# Fitting a minibinder to a Klebsiella DUF1176 protein

The surface in question, on a DUF1176 domain-containing protein from Klebsiella pneumoniae, consisted of several β-strands, their neighboring loops and a short stretch of helix. The binder was a 65-residue miniprotein with four strands.

Target sequence: VWLEAGGKSANIVFADCSERMTNSHCSLDPFRREIRVTALTDDKVLLMTSCESGAYNTVWLAWLVSRQRPYVARQVRLTLPFQPPGEAPREIELINASYDDRRHELVTLDKGRGAGDCGIQTRWRFDGQRFSLSRYAQQPTCDNWQGPDAWPTLWITR

Starting binder: GIEVGRRVEAPDAPNVLLILEIVVVTDEDGDTDTYLVLTIPERQPDGSVDIYIIIIFLERRRHHN

Predicted complex (target, then binder):
């Protein structure tokens, strides 16, 4: 029983993430899903769990969790501030998501093929409260053998 | 039934420990609900402990559906 406590009270907070989960069922077995917890600041952590795993792209779900009162978890949703070219969506999935500690950025990499030399990379800087787009790079051609740092930048913020 | 999966500890904050567990609840029809359950025990100045539990619903998986 998860409500067992040695103190005077127990507090339960439900985080609503059902909208995305209802429309995009995770294919991975719950006990085989990876869980990553990354400290962002003294009072915020990034909680990620894998949801789907393809040949070279893994889709993650992520929450921003407060480690101090009020204890809440809010799902991380990444929306571009512009309409990208072609058929690329404004809502960015957390594909191959990782946190770059040096730059304080959440990074996504939607690989066009296994070599990782084409696709879409996004970078989102954390300011202590939310993630804001810092770089959107896209390489539509899958024959250049260069990684995301060399891809054309379509958006950049300092 | 209830199955409890992984437990992951986050780095300590000054007075917060975060415990994370994957919990799968299976009903009599074989349908499952999967949750991430975060437990934050917080010791108060008066020596008592308040428990904060954050439950994140991940998915409902239908048996044979």
């Amino acid at each position: 029983v998860w409500l067992e406590a040695g103190g005077k009270s127990a507090n339960i907070v439900f985080a609503d993430c059902s909208e995305r989960m209802t429309n995009s069922h995770c294919s991975l077995d719950p006990f085989r899903r990876e869980i990553r917890v990354t400290a962002l600041t003294d009072d915020k952590v990034l909680l990620m769990t894998s949801c789907e795993s393809g040949a070279y792209n893994t889709v993650w779900l992520a929450w921003l969790v407060s480690r101090q009162r009020p204890y809440v978890a809010r799902q991380v949703r990444l929306t571009l501030p512009f309409q990208p070219p072609g058929e690329a969506p404004r809502e960015i999935e957390l594909i191959n998501a990782s946190y770059d500690d040096r730059r304080h950025e959440l990074v996504t990499l939607d690989k066009g093929r296994g070599a990782g030399d084409c696709g879409i990379q996004t970078r989102w800087r954390f300011d202590g409260q939310r993630f804001s787009l810092s770089r959107y790079a896209q390489q539509p051609t899958c024959d250049n053998w260069q990684g995301p740092d060399a891809w054309p930048t379509l958006w950049i913020t300092r | 039934g209830i199955e409890v999966g992984r437990r992951v500890e986050a780095p300590d904050a000054p007075n917060v420990l975060l415990i994370l567990e994957i919990v799968v609840v299976t009903d009599e029809d074989g349908d499952t609900d999967t949750y991430l359950v975060l437990t934050i025990p917080e010791r108060q100045p008066d020596g008592s402990v308040d428990i904060y539990i954050i439950i994140i619903f991940l998915e409902r998986r239908r048996h044979h559906n």

Every structure and outcome here was computed, and none was measured in a lab. Each mutant was made from the best design so far, called the reference, and compared with it. Replacements always refer to the binder.

## 1. Leu20→Ala

Leu20 sat on strand 2, with unknown contacts because the starting design could not be placed reliably on the target. The mutant came out far ahead in the prediction and became the reference. Ala20 lightly brushed target Ile35, Val37 and Leu47, suggesting that leucine had been too bulky to let the binder settle against this hydrophobic patch.

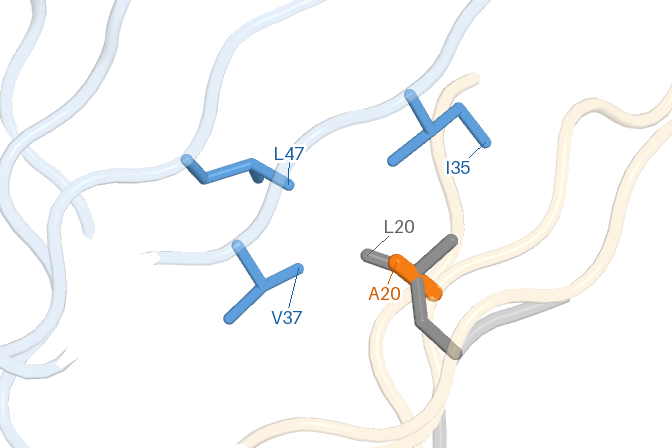
Leu20→Ala, with the old side chain in gray, the new one in orange, and target Ile35, Val37 and Leu47 in blue. Throughout, dashed lines are the polar contacts of just the one model drawn; a bond that most other predictions lack is treated as absent in the text.

## 2. Glu42→Trp + Ser48→Asn

On strand 3, Glu42 formed a salt bridge with target Arg69 and a hydrogen bond to target Tyr71. Ser48, on strand 4, grazed target Lys8. This pair fell far behind in the prediction, leaving no dependable complex. Tryptophan cannot supply the negative charge that suited the arginine, a plausible cause, though neither replacement was tested alone.

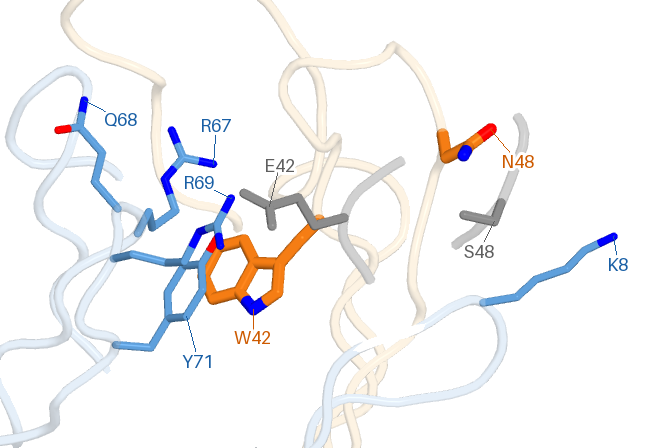
Glu42→Trp + Ser48→Asn, overlaid on the reference pose beside target Lys8, Arg69 and Tyr71.

## 3. Ala13→Gln + Glu42→Met

Ala13, on strand 1, just reached target Arg67, while Glu42 held target Arg69 and Tyr71. The prediction put this mutant far behind, with its placement uncertain. A second uncharged side chain at position 42 pointed again to the salt bridge, although Gln13 may have contributed.

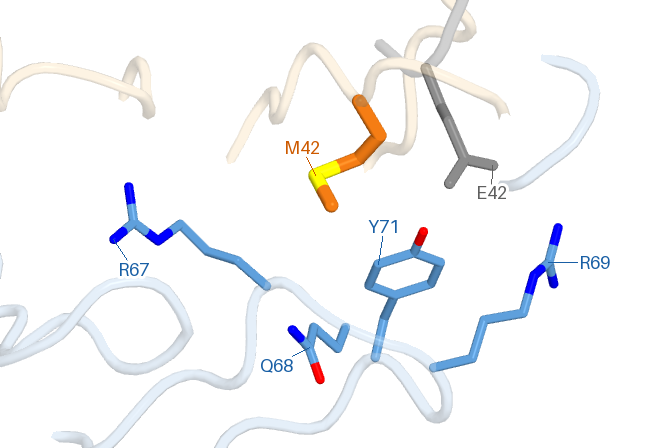
Glu42→Met near target Arg67, Gln68, Arg69 and Tyr71.

## 4. Glu3→Met

Glu3, early in strand 1, rested against Phe31 in the target's helix. The mutant came out about level and was not kept. Met3 found no lasting partner, while binder Glu59 gained a hydrogen bond to the backbone of target Cys26. The original contact was apparently dispensable.

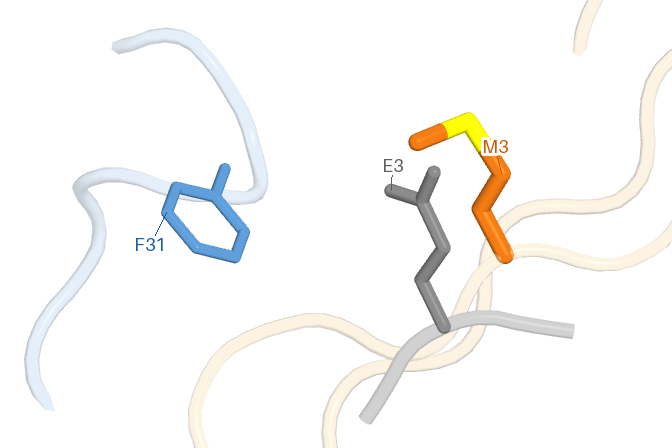
Glu3→Met beside target Phe31.

## 5. Ile54→Val

Ile54, on strand 4, lay against target Ala15, Tyr71 and Val72. The predicted result was roughly a tie, so the reference stayed. The shorter valine kept only Tyr71, but binder Ile51 gained a backbone hydrogen bond with target Val13, and binder Ile53 met target Phe14. Those shifts may have offset the loss.

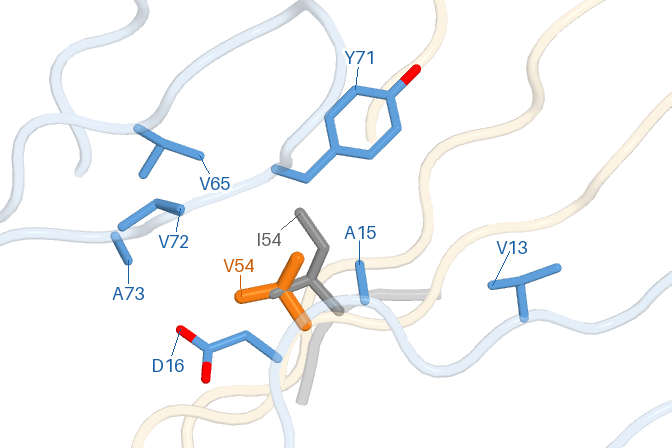
Ile54→Val among target Ala15, Tyr71 and Val72.

## 6. Ala20→Ser + Val24→Trp + Ile54→Tyr + Arg60→Ser

Ala20 faced the patch around target Ile35, and Val24 met target Pro30 and Phe31. Ile54 sat by target Tyr71, and Arg60 skimmed target Asn23. The combination landed far behind in the prediction, without a credible binding position. A hydroxyl on a greasy surface or crowding by the new aromatic rings could have been responsible.

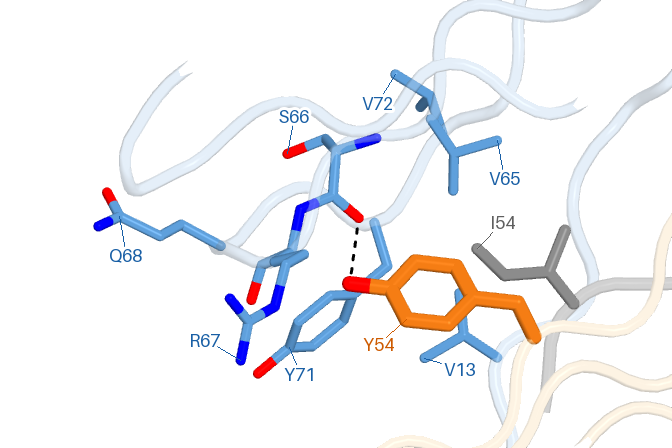
Ile54→Tyr with target Val13, Val65, Tyr71 and Val72.

## 7. Tyr52→Asp

Tyr52, on strand 4, hydrogen-bonded to target Asn11 and Arg69 and leaned on target Asn11, Val13 and Tyr71. The mutant came out behind in the prediction. Asp52 made a salt bridge with Arg69 and hydrogen bonds to Asn11 and Tyr71, but kept close packing only with Tyr71. The ring's broad surface was probably worth more than the added charge pair.

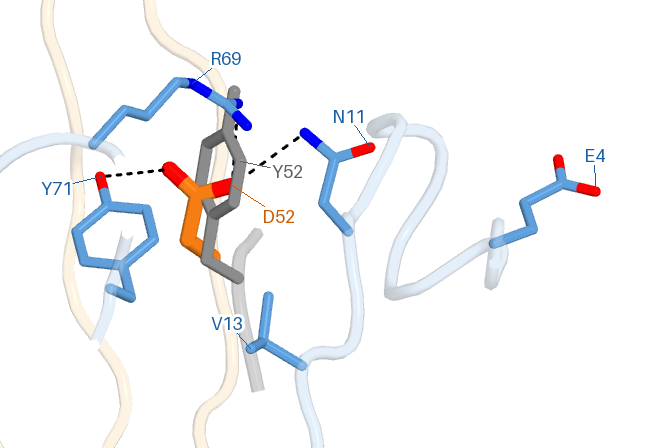
Tyr52→Asp with target Asn11, Val13, Arg69 and Tyr71.

## 8. Ile51→Val + Phe57→Glu + Glu59→Val + Arg61→Met

Along strand 4, Ile51 paired its backbone with target Asn11, and Phe57 brushed target Arg20 and Met21. Glu59 formed a salt bridge with target Arg33, while Arg61 hydrogen-bonded to the backbone of target Cys26 and Leu28.

In the prediction, the mutant trailed the reference. Val51 extended the pairing, Glu57 bridged to target Arg20 and Val59 met target Met21, but Met61 held nothing consistently. Losing the polar links at binder positions 59 and 61 likely outweighed the gains.

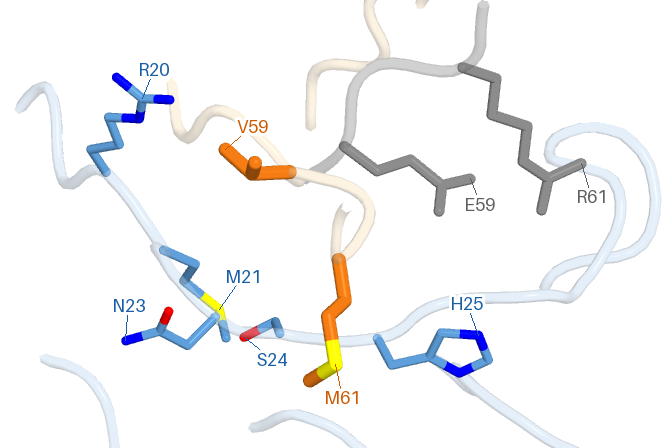
Arg61→Met + Glu59→Val near target Arg20, Met21 and Asn23, with the old binder overlaid on the new pose.

## 9. Val4→Glu + Asp12→Lys + Ile40→Val + Glu59→Leu

Val4 and Asp12, on strand 1, made glancing contact with target Phe31 and Arg67, respectively. Ile40, on strand 3, touched target Tyr71, and Glu59 paired with target Arg33. The mutant finished far behind, with no trustworthy predicted complex. Lysine may have repelled Arg67, and leucine could not keep the salt bridge, but the effects were inseparable.

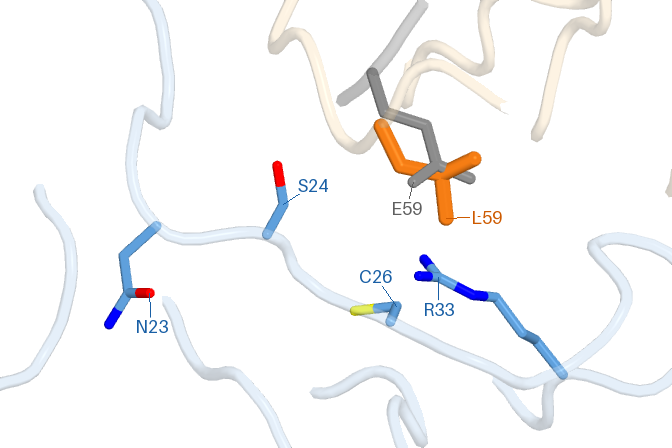
Glu59→Leu beside target Asn23, Ser24, Cys26 and Arg33.

## 10. Gly5→Ala + Val8→Ile + Pro11→Leu + Leu38→Ala

On strand 1, Gly5 grazed target Phe31, Val8 met target Ile35, and Pro11 touched target Val37 while its backbone bonded to target Arg67. Leu38, on strand 3, contacted target Leu47 and Val65.

This mutant moved far ahead in the prediction, and all four replacements were carried forward. Ala5 nestled against target Pro30 and Phe31, Ile8 kept Ile35, and binder Leu17 and Leu18 picked up target Arg67 and Val45, respectively. Leu11 had no stable contact, and Ala38 scarcely reached Leu47. Removing glycine and proline, both poor strand formers, may have steadied strand 1, though no single replacement could be credited.

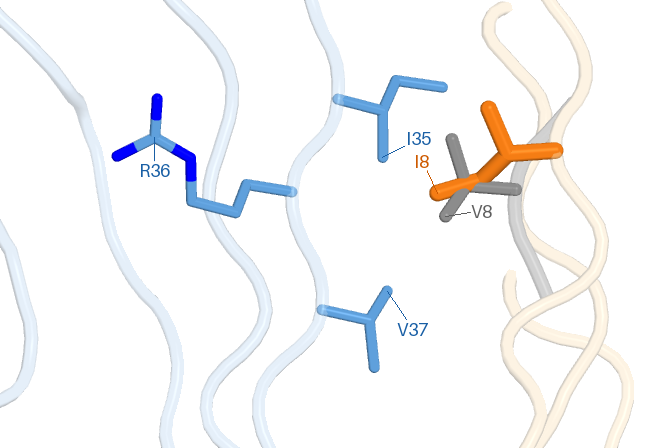
Val8→Ile with target Ile35, Arg36 and Val37.

## 11. Glu21→Phe

Glu21, on strand 2, only skimmed target Ile35. Phenylalanine came out behind the new reference in the prediction. Its contact was just as faint, and despite gains elsewhere, binder Arg6 lost target Ile35 and binder Leu17 lost target Arg67. The ring seemingly shifted the fit without finding a surface to cover.

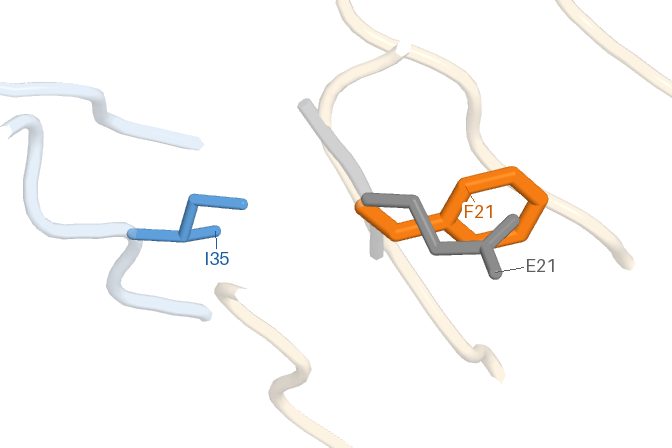
Glu21→Phe near target Ile35.

## 12. Leu17→Pro + Ile40→Val

Leu17, on strand 2, lay against target Ala39 and Arg67, with a backbone hydrogen bond to the latter. Ile40 touched target Arg67 and Tyr71. The prediction placed the pair behind. Pro17 lost its hold on the target, and Val40 retained only Arg67. Proline's restricted backbone and valine's shorter reach could each have mattered.

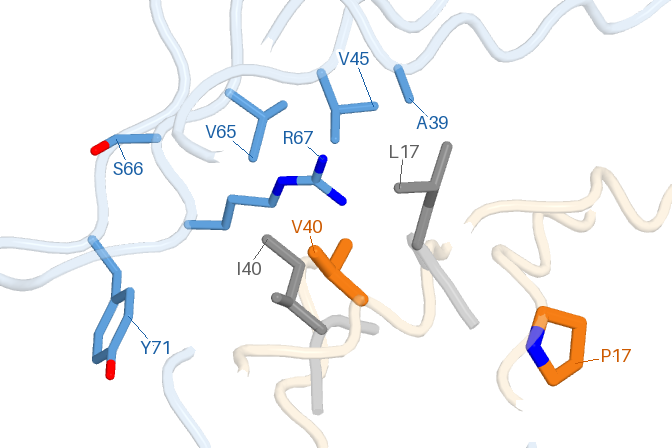
Ile40→Val + Leu17→Pro with target Ala39, Arg67 and Tyr71.

## 13. Leu17→Arg + Tyr52→Glu + Phe57→Pro + Glu59→Gly

Leu17 contacted target Ala39 and Arg67, and Tyr52 engaged target Asn11, Arg69 and Tyr71. Phe57 had no regular partner, while Glu59 linked to target Cys26 and Arg33.

The mutant came out behind in the prediction. Arg17 kept only the backbone bond, Glu52 formed a salt bridge with Arg69, and Pro57 and Gly59 made marginal contacts. The result fit a preference for the ring at position 52, though proline in a strand and the loss of Glu59 were also suspects.

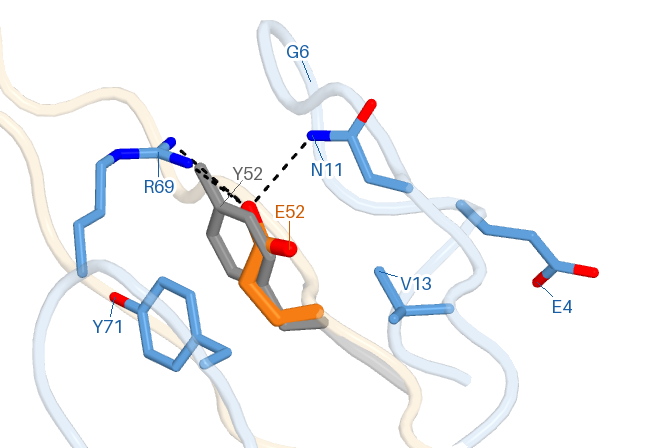
Tyr52→Glu among target Asn11, Val13, Arg69 and Tyr71.

## 14. Ile22→Val + Leu36→Pro + Ile40→Val + Glu59→Ala

Ile22, on strand 2, met target Arg33 and Ile35, and Leu36, on strand 3, covered target Leu47 and Trp63. Ile40 touched target Arg67 and Tyr71, and Glu59 held target Cys26 and Arg33. This set dropped far behind, and the prediction settled on no clear arrangement. Proline may have disrupted strand 3 while the other replacements trimmed contacting side chains.

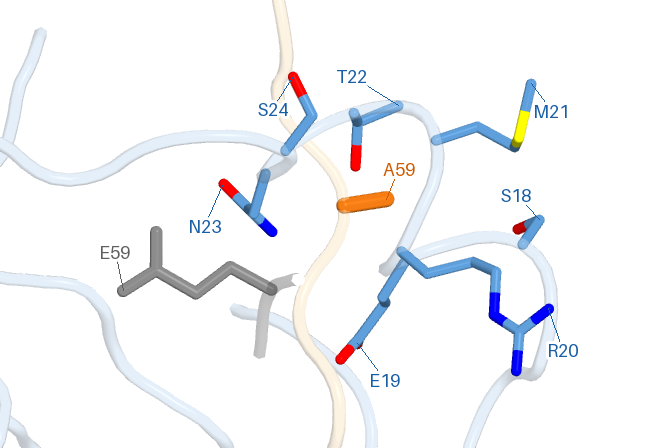
Glu59→Ala, overlaid on the reference pose near target Arg20, Met21 and Asn23.

## 15. Ala5→Trp + Ile22→Leu + Thr34→Leu + Asp50→Gln

Ala5 sat against target Pro30 and Phe31, and Ile22 against target Arg33 and Ile35. Thr34, on strand 3, touched target Pro30, while Asp50, on strand 4, hydrogen-bonded to the backbone of target Lys8.

The mutant ended far behind in the prediction. Leu22 kept its partners, Leu34 moved to target Arg33 and Gln50 bonded to target Asn11, but Trp5 made no persistent contact. Binder Glu3 also lost Phe31, hinting that tryptophan was too large to sit against the helix.

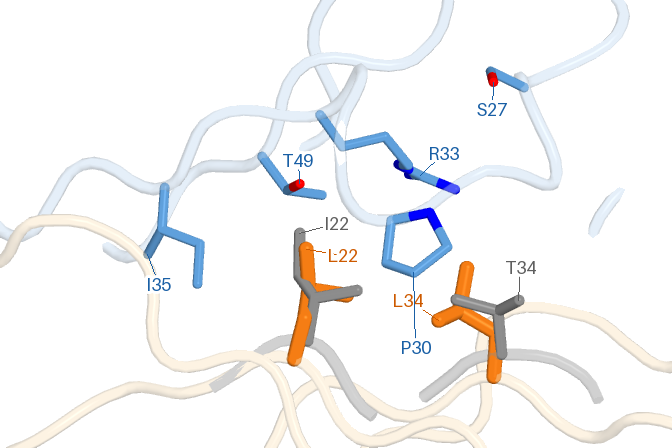
Ile22→Leu + Thr34→Leu with target Pro30, Arg33 and Ile35.

## 16. Asp12→Leu + Ala38→Leu

Asp12 had no consistent partner, and Ala38 only grazed target Leu47. The pair came out ahead in the prediction and became the reference. Leu12 tucked against target Val45, Arg67 and Tyr71 and made a backbone hydrogen bond to Arg67, as binder Leu17 and Leu18 gave up contacts there. The restored Leu38 pressed on Leu47. Both leucines plausibly improved nonpolar coverage, though their separate shares were unknown.

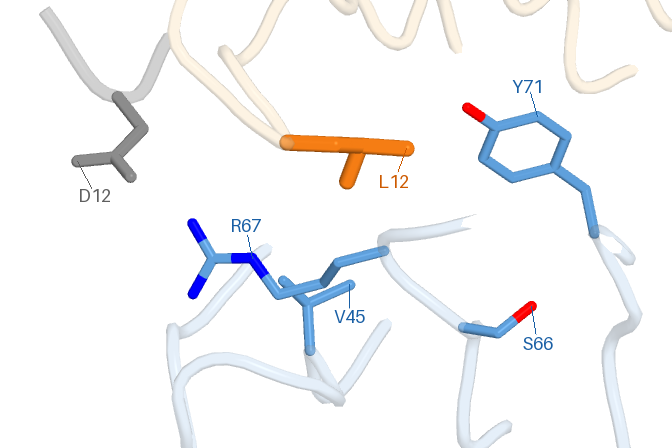
Asp12→Leu beside target Val45, Arg67 and Tyr71, with the old binder overlaid on the new pose.

## 17. Arg6→Tyr

Arg6, on strand 1, lay along target Ile35. The mutant drew about level in the prediction and was not adopted. Tyr6 kept Ile35 and added target Glu34, while other contacts came and went. Either side chain apparently offered enough surface here.

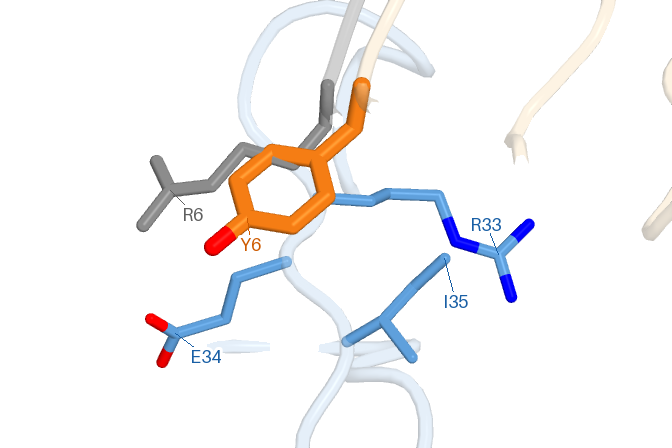
Arg6→Tyr near target Arg33, Glu34 and Ile35.

## What the predictions favored

The best design was mutant 16, far ahead of the start in the prediction. It carried Gly5→Ala + Val8→Ile + Pro11→Leu + Asp12→Leu + Leu20→Ala, with position 38 back at leucine.

Final binder: GIEVARRIEALLAPNVLLIAEIVVVTDEDGDTDTYLVLTIPERQPDGSVDIYIIIIFLERRRHHN

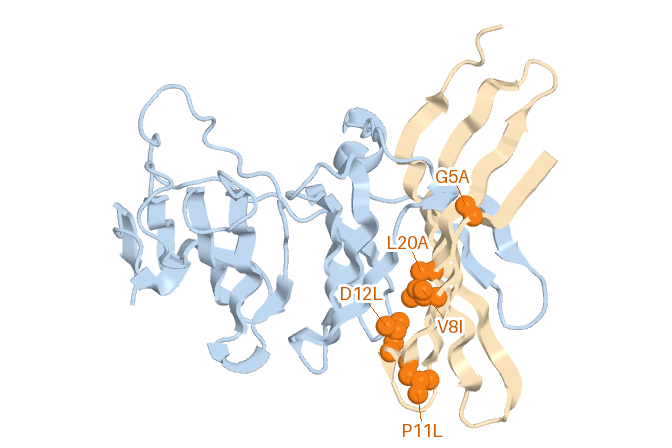
The final complex, with the target in pale blue, the binder in pale orange and side chains that differ from the start as orange spheres.

In this confidently modelled interface, binder Ile51, Ile53 and Ile55 paired their backbones with target Asn11, Val13 and Ala15. Hydrophobic side chains at binder positions 8, 12, 22, 36, 38 and 40 covered the surface spanning target Ile35, Val45, Leu47, Trp63 and Tyr71. The predictions favored a small alanine at binder position 20 and, less certainly, at 5, along with tyrosine over an acid at 52.

They also favored keeping binder Glu42 opposite target Arg69, and binder Glu59 and Arg61 by the target's Cys26 loop, although that evidence came from combined replacements. The choices to avoid, on these predictions, were bulk at positions 5 and 20, a ring at 21, new prolines within strands and the removal of those polar anchors.